User: The target is protein GrpE from the Bacteroidota/Chlorobiota group.

Target sequence: MSKKEHEEILEDSEKEVLEEDQAESSKNISSEDSNEEVKDEKELRIEELEAEIAVVKDTMLRKAAELENVRKRVQKERYQLREQVKAEAMQDFLPLNDDLLRTLDASKDSSVDENFLAGVEMVSQKFAEILAKHGIEKIDDTGVPFDVNLHDALLRQPATDEKTPSDTVLQVLERGYRMGEKVIKHAKVIVSQ

Starting minibinder: SSSSFSSSLRKSARPKMPRLDAEVDAFENGDDDDDESKEERFERIFELAQELLDILEEIIASI

Modelled complex:
Amino acid sequence: MSKKEHEEILEDSEKEVLEEDQAESSKNISSEDSNEEVKDEKELRIEELEAEIAVVKDTMLRKAAELENVRKRVQKERYQLREQVKAEAMQDFLPLNDDLLRTLDASKDSSVDENFLAGVEMVSQKFAEILAKHGIEKIDDTGVPFDVNLHDALLRQPATDEKTPSDTVLQVLERGYRMGEKVIKHAKVIVSQ
Amino acid sequence: SSSSFSSSLRKSARPKMPRLDAEVDAFENGDDDDDESKEERFERIFELAQELLDILEEIIASI
């Protein structure tokens, strides 16, 4: 009990000392300088404290704005980094799809049981689901204009149909992939002359 | 240092698919091993591909 009362008395004493200092200073100033045209010491002290409060408030508001700006910048940078890392991981796994297609092509030349084709289809479907879950779209359209943002032209050849304009995608040799506006892998294509 | 570690981790954490590539290359080239059926080769390719997809999902989940 005495230890707890001692701490309370000490805290109360500190609070009262601060208030008494202000009150005593104001009284003394009022008592001596009340007849002069100059503001009394109590009014000058109040103005000083109000100015200090204004400076502290202004500093606090500026720091809060700075923190919010930093917070927004960090969030944006983290989002952009996550999207970049996801795209890089997907790019590294895209050869898995190529390997599955090669396996399917090789199975056409071998008498392969339907059960094994179904197994490869299951893996291909799982990969397609992972890609779709992350918003990855194929780039494999033919008969469209060549677009340097989507395609890499590996070969140029004449179209068999004279109506086909120049720089038209004739065949897709390797599928491309994009995640929204970000192209992860350009489609490798043959274009018309 | 943190940036350097992340770059090194990405390179080491990215799967190279040497076992899958080797199995697909052998199958594509028509290797006929009397000790191994086409069913056994397909099963290995299937298992390796499933393992790689599980790794991919784990990598993306950690991002």

All structures and binding effects here are computed estimates, and only experiments could confirm them.

Briefly: Glu28→Asp with Phe42→Asn in the binder, and predicted binding?

Expert: Impairs it, so the start remains the incumbent. The first helix gets a shorter acid, and the second trades an aromatic ring for a small polar amide. Neither version has a reliable pose on the target, so contacts cannot explain the decline.

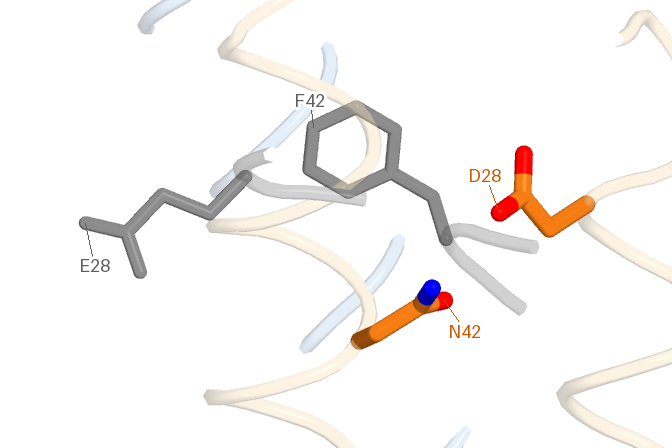
Phe42→Asn and Glu28→Asp, with the old binder overlaid on the new pose, old side chains gray, new ones orange, and no target residue (blue in close-ups) near enough to draw. Throughout, dashed lines are the polar contacts of just the one model drawn; the text counts only contacts that most of the models share.

User: Up, down, or flat: predicted binding after Leu20→Lys?

Expert: Down. A hydrophobic side chain in the first helix becomes positively charged. The binder's placement is uncertain both before and after, and Leu20 stays.

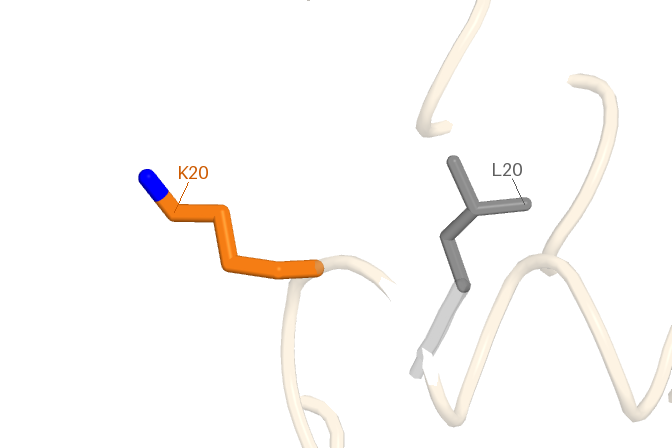
Leu20→Lys, with the old binder overlaid on the new pose and no target residue near enough to draw.

User: Does Glu28→Ala with Ile63→Met improve complementarity with the target?

Expert: No, predicted binding worsens. The first helix loses a charge and the binder's terminal residue becomes more flexible, but there is still no dependable pose from which to assign blame.

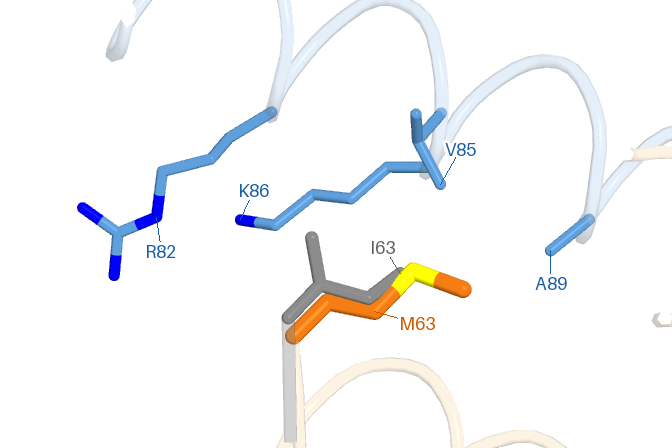
Ile63→Met beside target Arg82, Val85, Lys86 and Ala89.

User: Briefly: Leu53→Tyr and modelled binding?

Expert: Impairs it. A bulky ring with a hydroxyl replaces leucine in the second helix. Crowding is conceivable, but neither pose is trustworthy enough to show it.

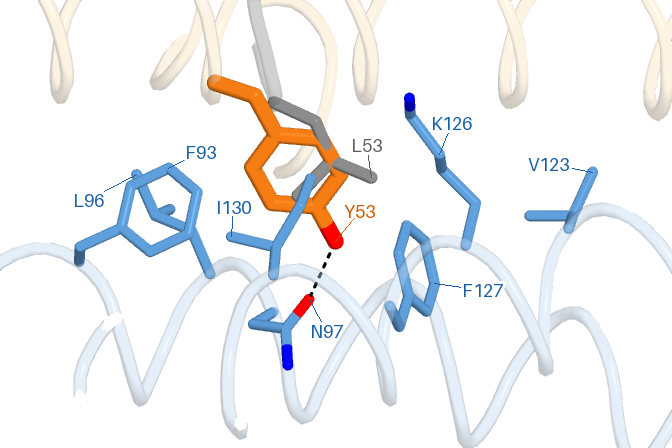
Leu53→Tyr among target Phe93, Leu96, Asn97, Val123, Lys126, Phe127 and Ile130.

User: Up, down, or flat: expected binding after Ile45→Lys with Leu56→Ile?

Expert: Down. The second helix gains a charge at one hydrophobic position and branching near the backbone at another. The pose remains unresolved, and the start is still the incumbent.

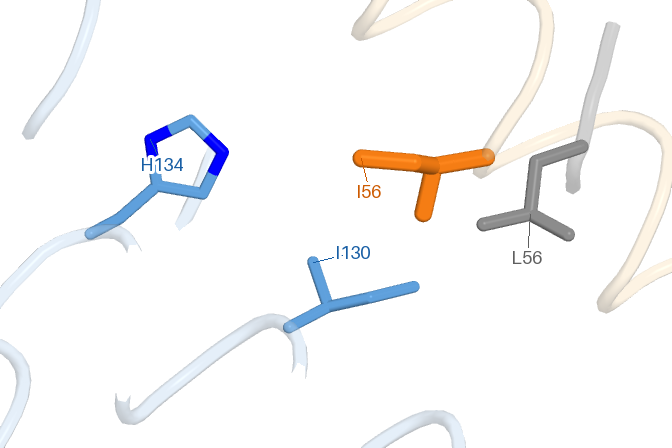
Leu56→Ile near target Ile130 and His134, with the old binder overlaid on the new pose.

User: Does Phe27→Met with Lys38→Arg give a better fit?

Expert: No, computed binding worsens. The first helix loses a ring while the second keeps its positive charge. With no credible placement, the cause is unclear, and both replacements are dropped.

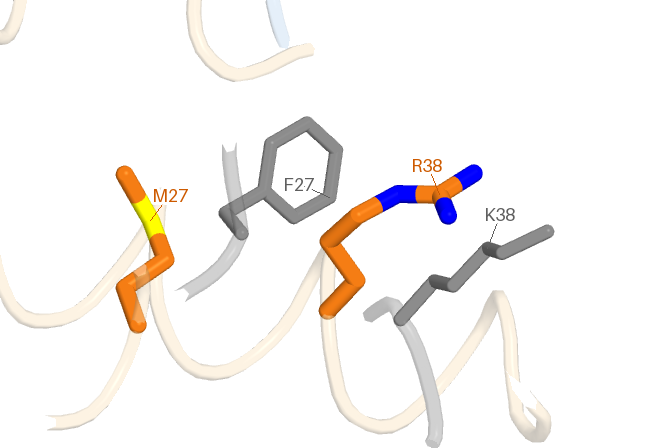
Phe27→Met and Lys38→Arg, with the old binder overlaid on the new pose and no target residue near enough to draw.

User: Briefly: Phe46→Leu and predicted binding?

Expert: Improves it greatly, and this design becomes the incumbent. The binder now adopts a well-defined pose, with Leu46 in its second helix resting against target Gly119 and Val120. Glycine has no side chain, so a neighbouring helix can approach closely there. Leucine plausibly fills that shallow space where the larger, rigid phenylalanine would hold the helices apart.

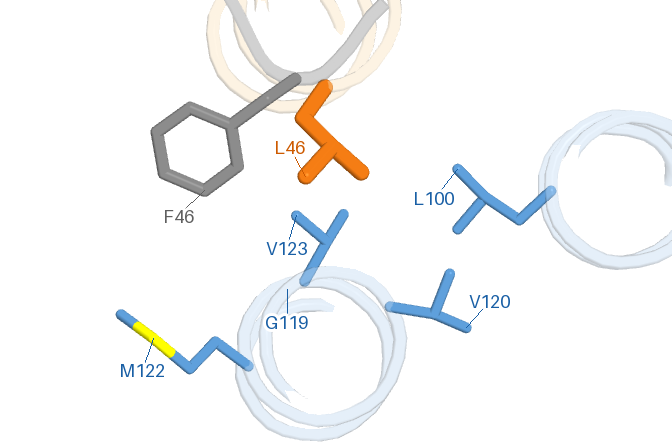
Phe46→Leu beside target Leu100, Gly119, Val120, Met122 and Val123.

User: Up, down, or flat: modelled binding after Phe27→Trp with Ile45→Val?

Expert: Down sharply. In the incumbent, Phe27 lies against target Thr103, Ala106 and Ser107, and Ile45 also meets Thr103. The new design has no reliable pose. Tryptophan may be too large for this patch, or valine too short to reach it, but the pair cannot be separated.

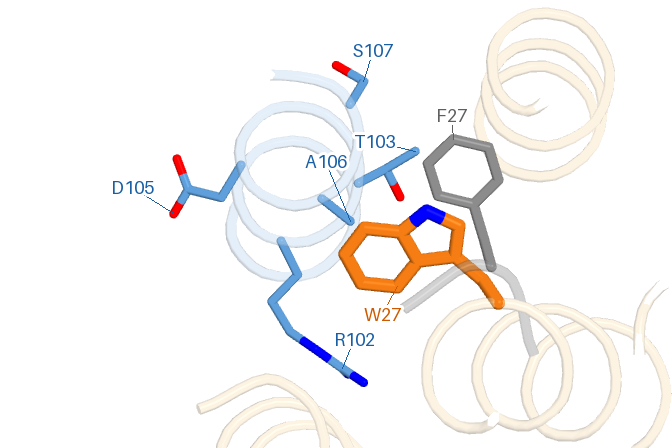
Phe27→Trp, overlaid on the earlier pose, near target Arg102, Thr103, Asp105, Ala106 and Ser107.

User: Does Ile45→Gln with Leu52→Tyr improve complementarity?

Expert: No, predicted binding worsens greatly, and the defined pose disappears. Ile45 contacts target Thr103 in the incumbent, and Leu52 contacts target Phe93. Both replacements add polar groups where nonpolar side chains make the contact, and tyrosine adds bulk, so either could be responsible.

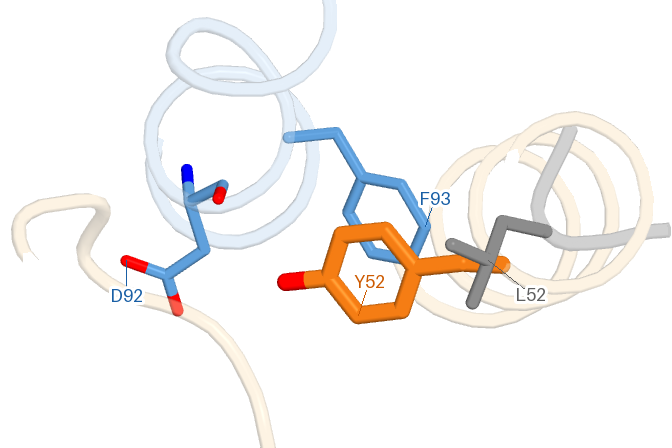
Leu52→Tyr, overlaid on the earlier pose, beside target Asp92 and Phe93.

User: Briefly: Leu53→Ile with Ile60→Thr, and expected binding?

Expert: Impairs it, so the Leu46 design remains the incumbent. Ile53 keeps leucine's target neighbours: Leu96, Val123, Lys126, Phe127 and Ile130. Thr60 retains target Met90 and His134 but loses Lys86.

Elsewhere, binder Met17 shifts from target Pro95 and Leu96 to Phe93, and binder Lys16 leaves Asp92. Binder Ile55 and Leu56 pick up target Phe93 and Ile130, respectively. The smaller threonine may cover its patch less well, though isoleucine's different shape could also matter.

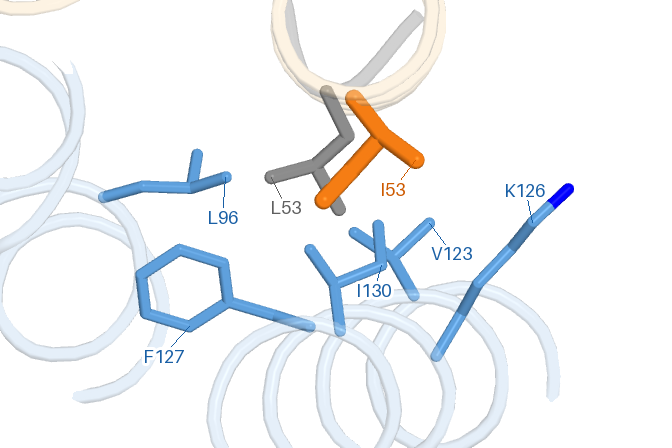
Leu53→Ile among target Leu96, Val123, Lys126, Phe127 and Ile130.

User: Up, down, or flat: computed binding after Asp21→Tyr with Glu43→Lys?

Expert: Up, and both replacements enter the incumbent. Binder Asp21 sits close to target Asp99, a likely repulsion, whereas neutral Tyr21 only grazes Asp99 and Arg102. Glu43 has no consistent partner, but Lys43 lies against target Phe116, presumably using its long hydrocarbon stem. Either change could account for the gain.

Binder Arg10, Ala13 and Phe42 also gain contact with target Ala89, Phe93 and Val112, respectively, while binder Lys16, Gln50 and Leu53 lose Asp92, Lys126 and Leu96.

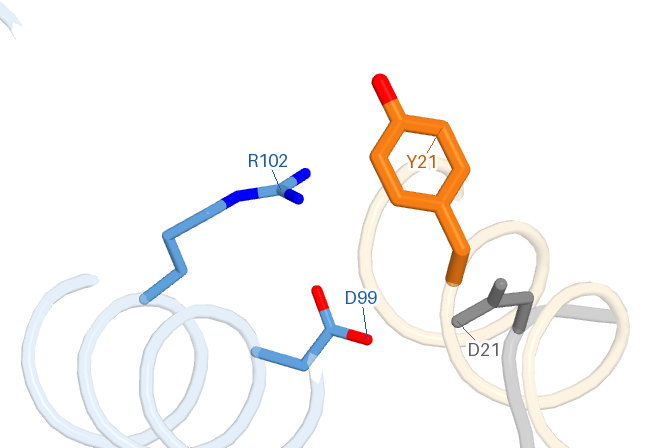
Asp21→Tyr near target Asp99 and Arg102.

User: Does Leu20→Val with Ile59→Val make the surfaces fit better?

Expert: No, predicted binding is far worse. The incumbent's Leu20 rests against target Asp99 and its Ile59 against target Phe93. With both shortened, the binder has no dependable placement. Lost reach is a reasonable inference, at either position or both.

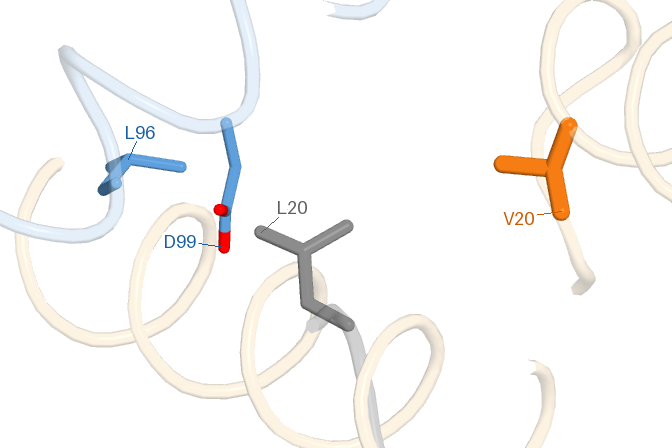
Leu20→Val, overlaid on the earlier pose, near target Leu96 and Asp99.

User: Briefly: Phe27→Tyr with Glu39→Asn, and modelled binding?

Expert: Improves it, making this the incumbent. Tyr27 keeps phenylalanine's contacts with target Ala106 and Ser107, gives up Thr103 and Val112, and adds a hydrogen bond to Ser110 in the target's loop.

Glu39 hydrogen-bonds to the backbone of target Asp113 but brings a negative charge near that acid. Asn39 preserves the bond without the charge and contacts target Val112. Binder Gln50 also gains target Val123, while Leu53 loses Ile130. Both replacements look suited to the loop, so neither earns sole credit.

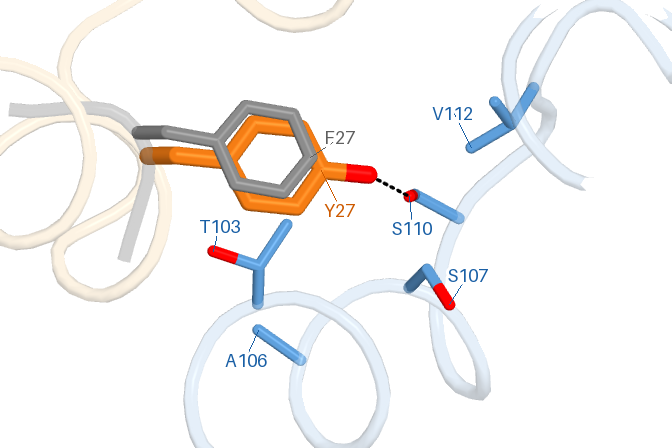
Phe27→Tyr beside target Thr103, Ala106, Ser107, Ser110 and Val112.

User: Up, down, or flat: predicted binding after Tyr21→Thr with Ile60→Glu?

Expert: Essentially flat, so the incumbent stands. Thr21 turns tyrosine's glancing contact into a hydrogen bond with target Asp99. Glu60 gives up isoleucine's contact with target Met90, forming a salt bridge with Lys133 and a hydrogen bond to His134.

Binder Met17 gains target Phe93, while binder Glu57 and Ile63 lose Ile130 and Arg82. The new polar bonds may merely offset the lost contacts and the cost of shedding water.

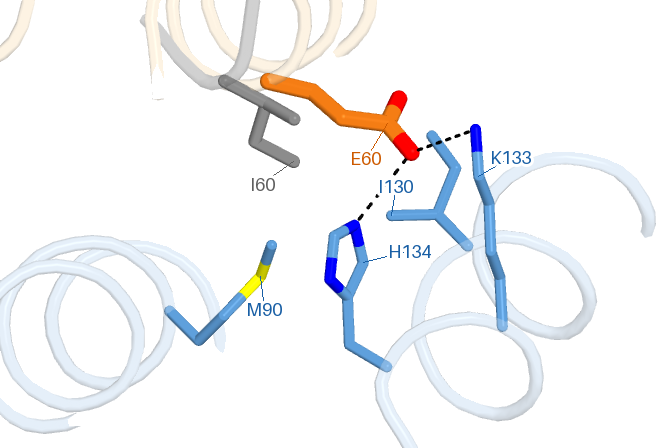
Ile60→Glu near target Met90, Ile130, Lys133 and His134.

User: Does Leu20→Ser improve complementarity at the interface?

Expert: No, expected binding falls steeply. Leu20's contact with target Asp99 gives way to an unresolved pose, and this time the replacement acts alone. Serine could in principle hydrogen-bond to aspartate, but with lysine and the valine-containing design also faring worse, leucine's nonpolar bulk appears to matter more.

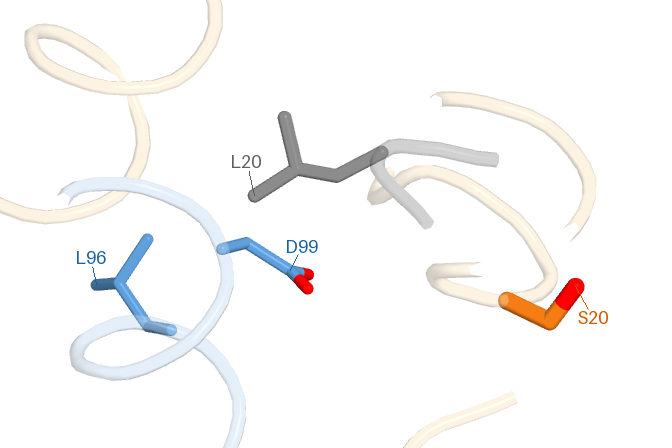
Leu20→Ser, overlaid on the earlier pose, near target Leu96 and Asp99.

User: Which design is best overall?

Expert: The one carrying Asp21→Tyr, Phe27→Tyr, Glu39→Asn, Glu43→Lys and Phe46→Leu. It has a well-defined modelled interface and is predicted to bind far better than the start.

Final sequence: SSSSFSSSLRKSARPKMPRLYAEVDAYENGDDDDDESKNERFKRILELAQELLDILEEIIASI

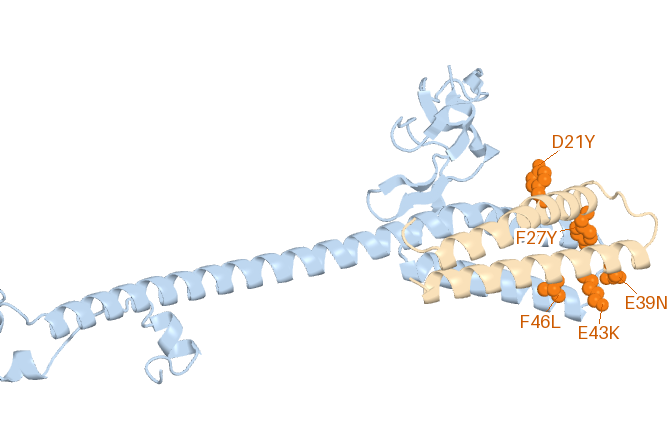
The whole final complex, with the target pale blue, the binder pale orange and the side chains that differ from the start as orange spheres.

User: What does this target want from a binder?

Expert: The predictions favor a largely hydrophobic second helix, closely fitted to the target. The clearest preference is leucine over phenylalanine at binder position 46, facing target Phe116, Gly119 and Val120. Binder Phe42 spans target Thr103, Val112, Phe116 and their neighbours, with Ile45 alongside. Further along, binder Leu52, Ile55, Leu56 and Ile59 gather around target Phe93, Leu53 meets Val123 and Phe127, and Ile60 covers Met90 and His134.

On the first helix, they favor Leu20 against target Asp99, while binder Asp25 and Glu28 form salt bridges with target Arg102. At the target's loop they favor neutral hydrogen-bonding side chains, Tyr27 and Asn39, with Lys43 nearby against target Phe116, though these gains come from paired replacements.

The predictions argue against large rings at binder positions 46 and 53, and against small or charged residues at 20. More tentatively, avoid acids facing target Asp99 or Asp113, and avoid shortening the binder's hydrophobic contact residues or making them polar, unless new bonds can compensate.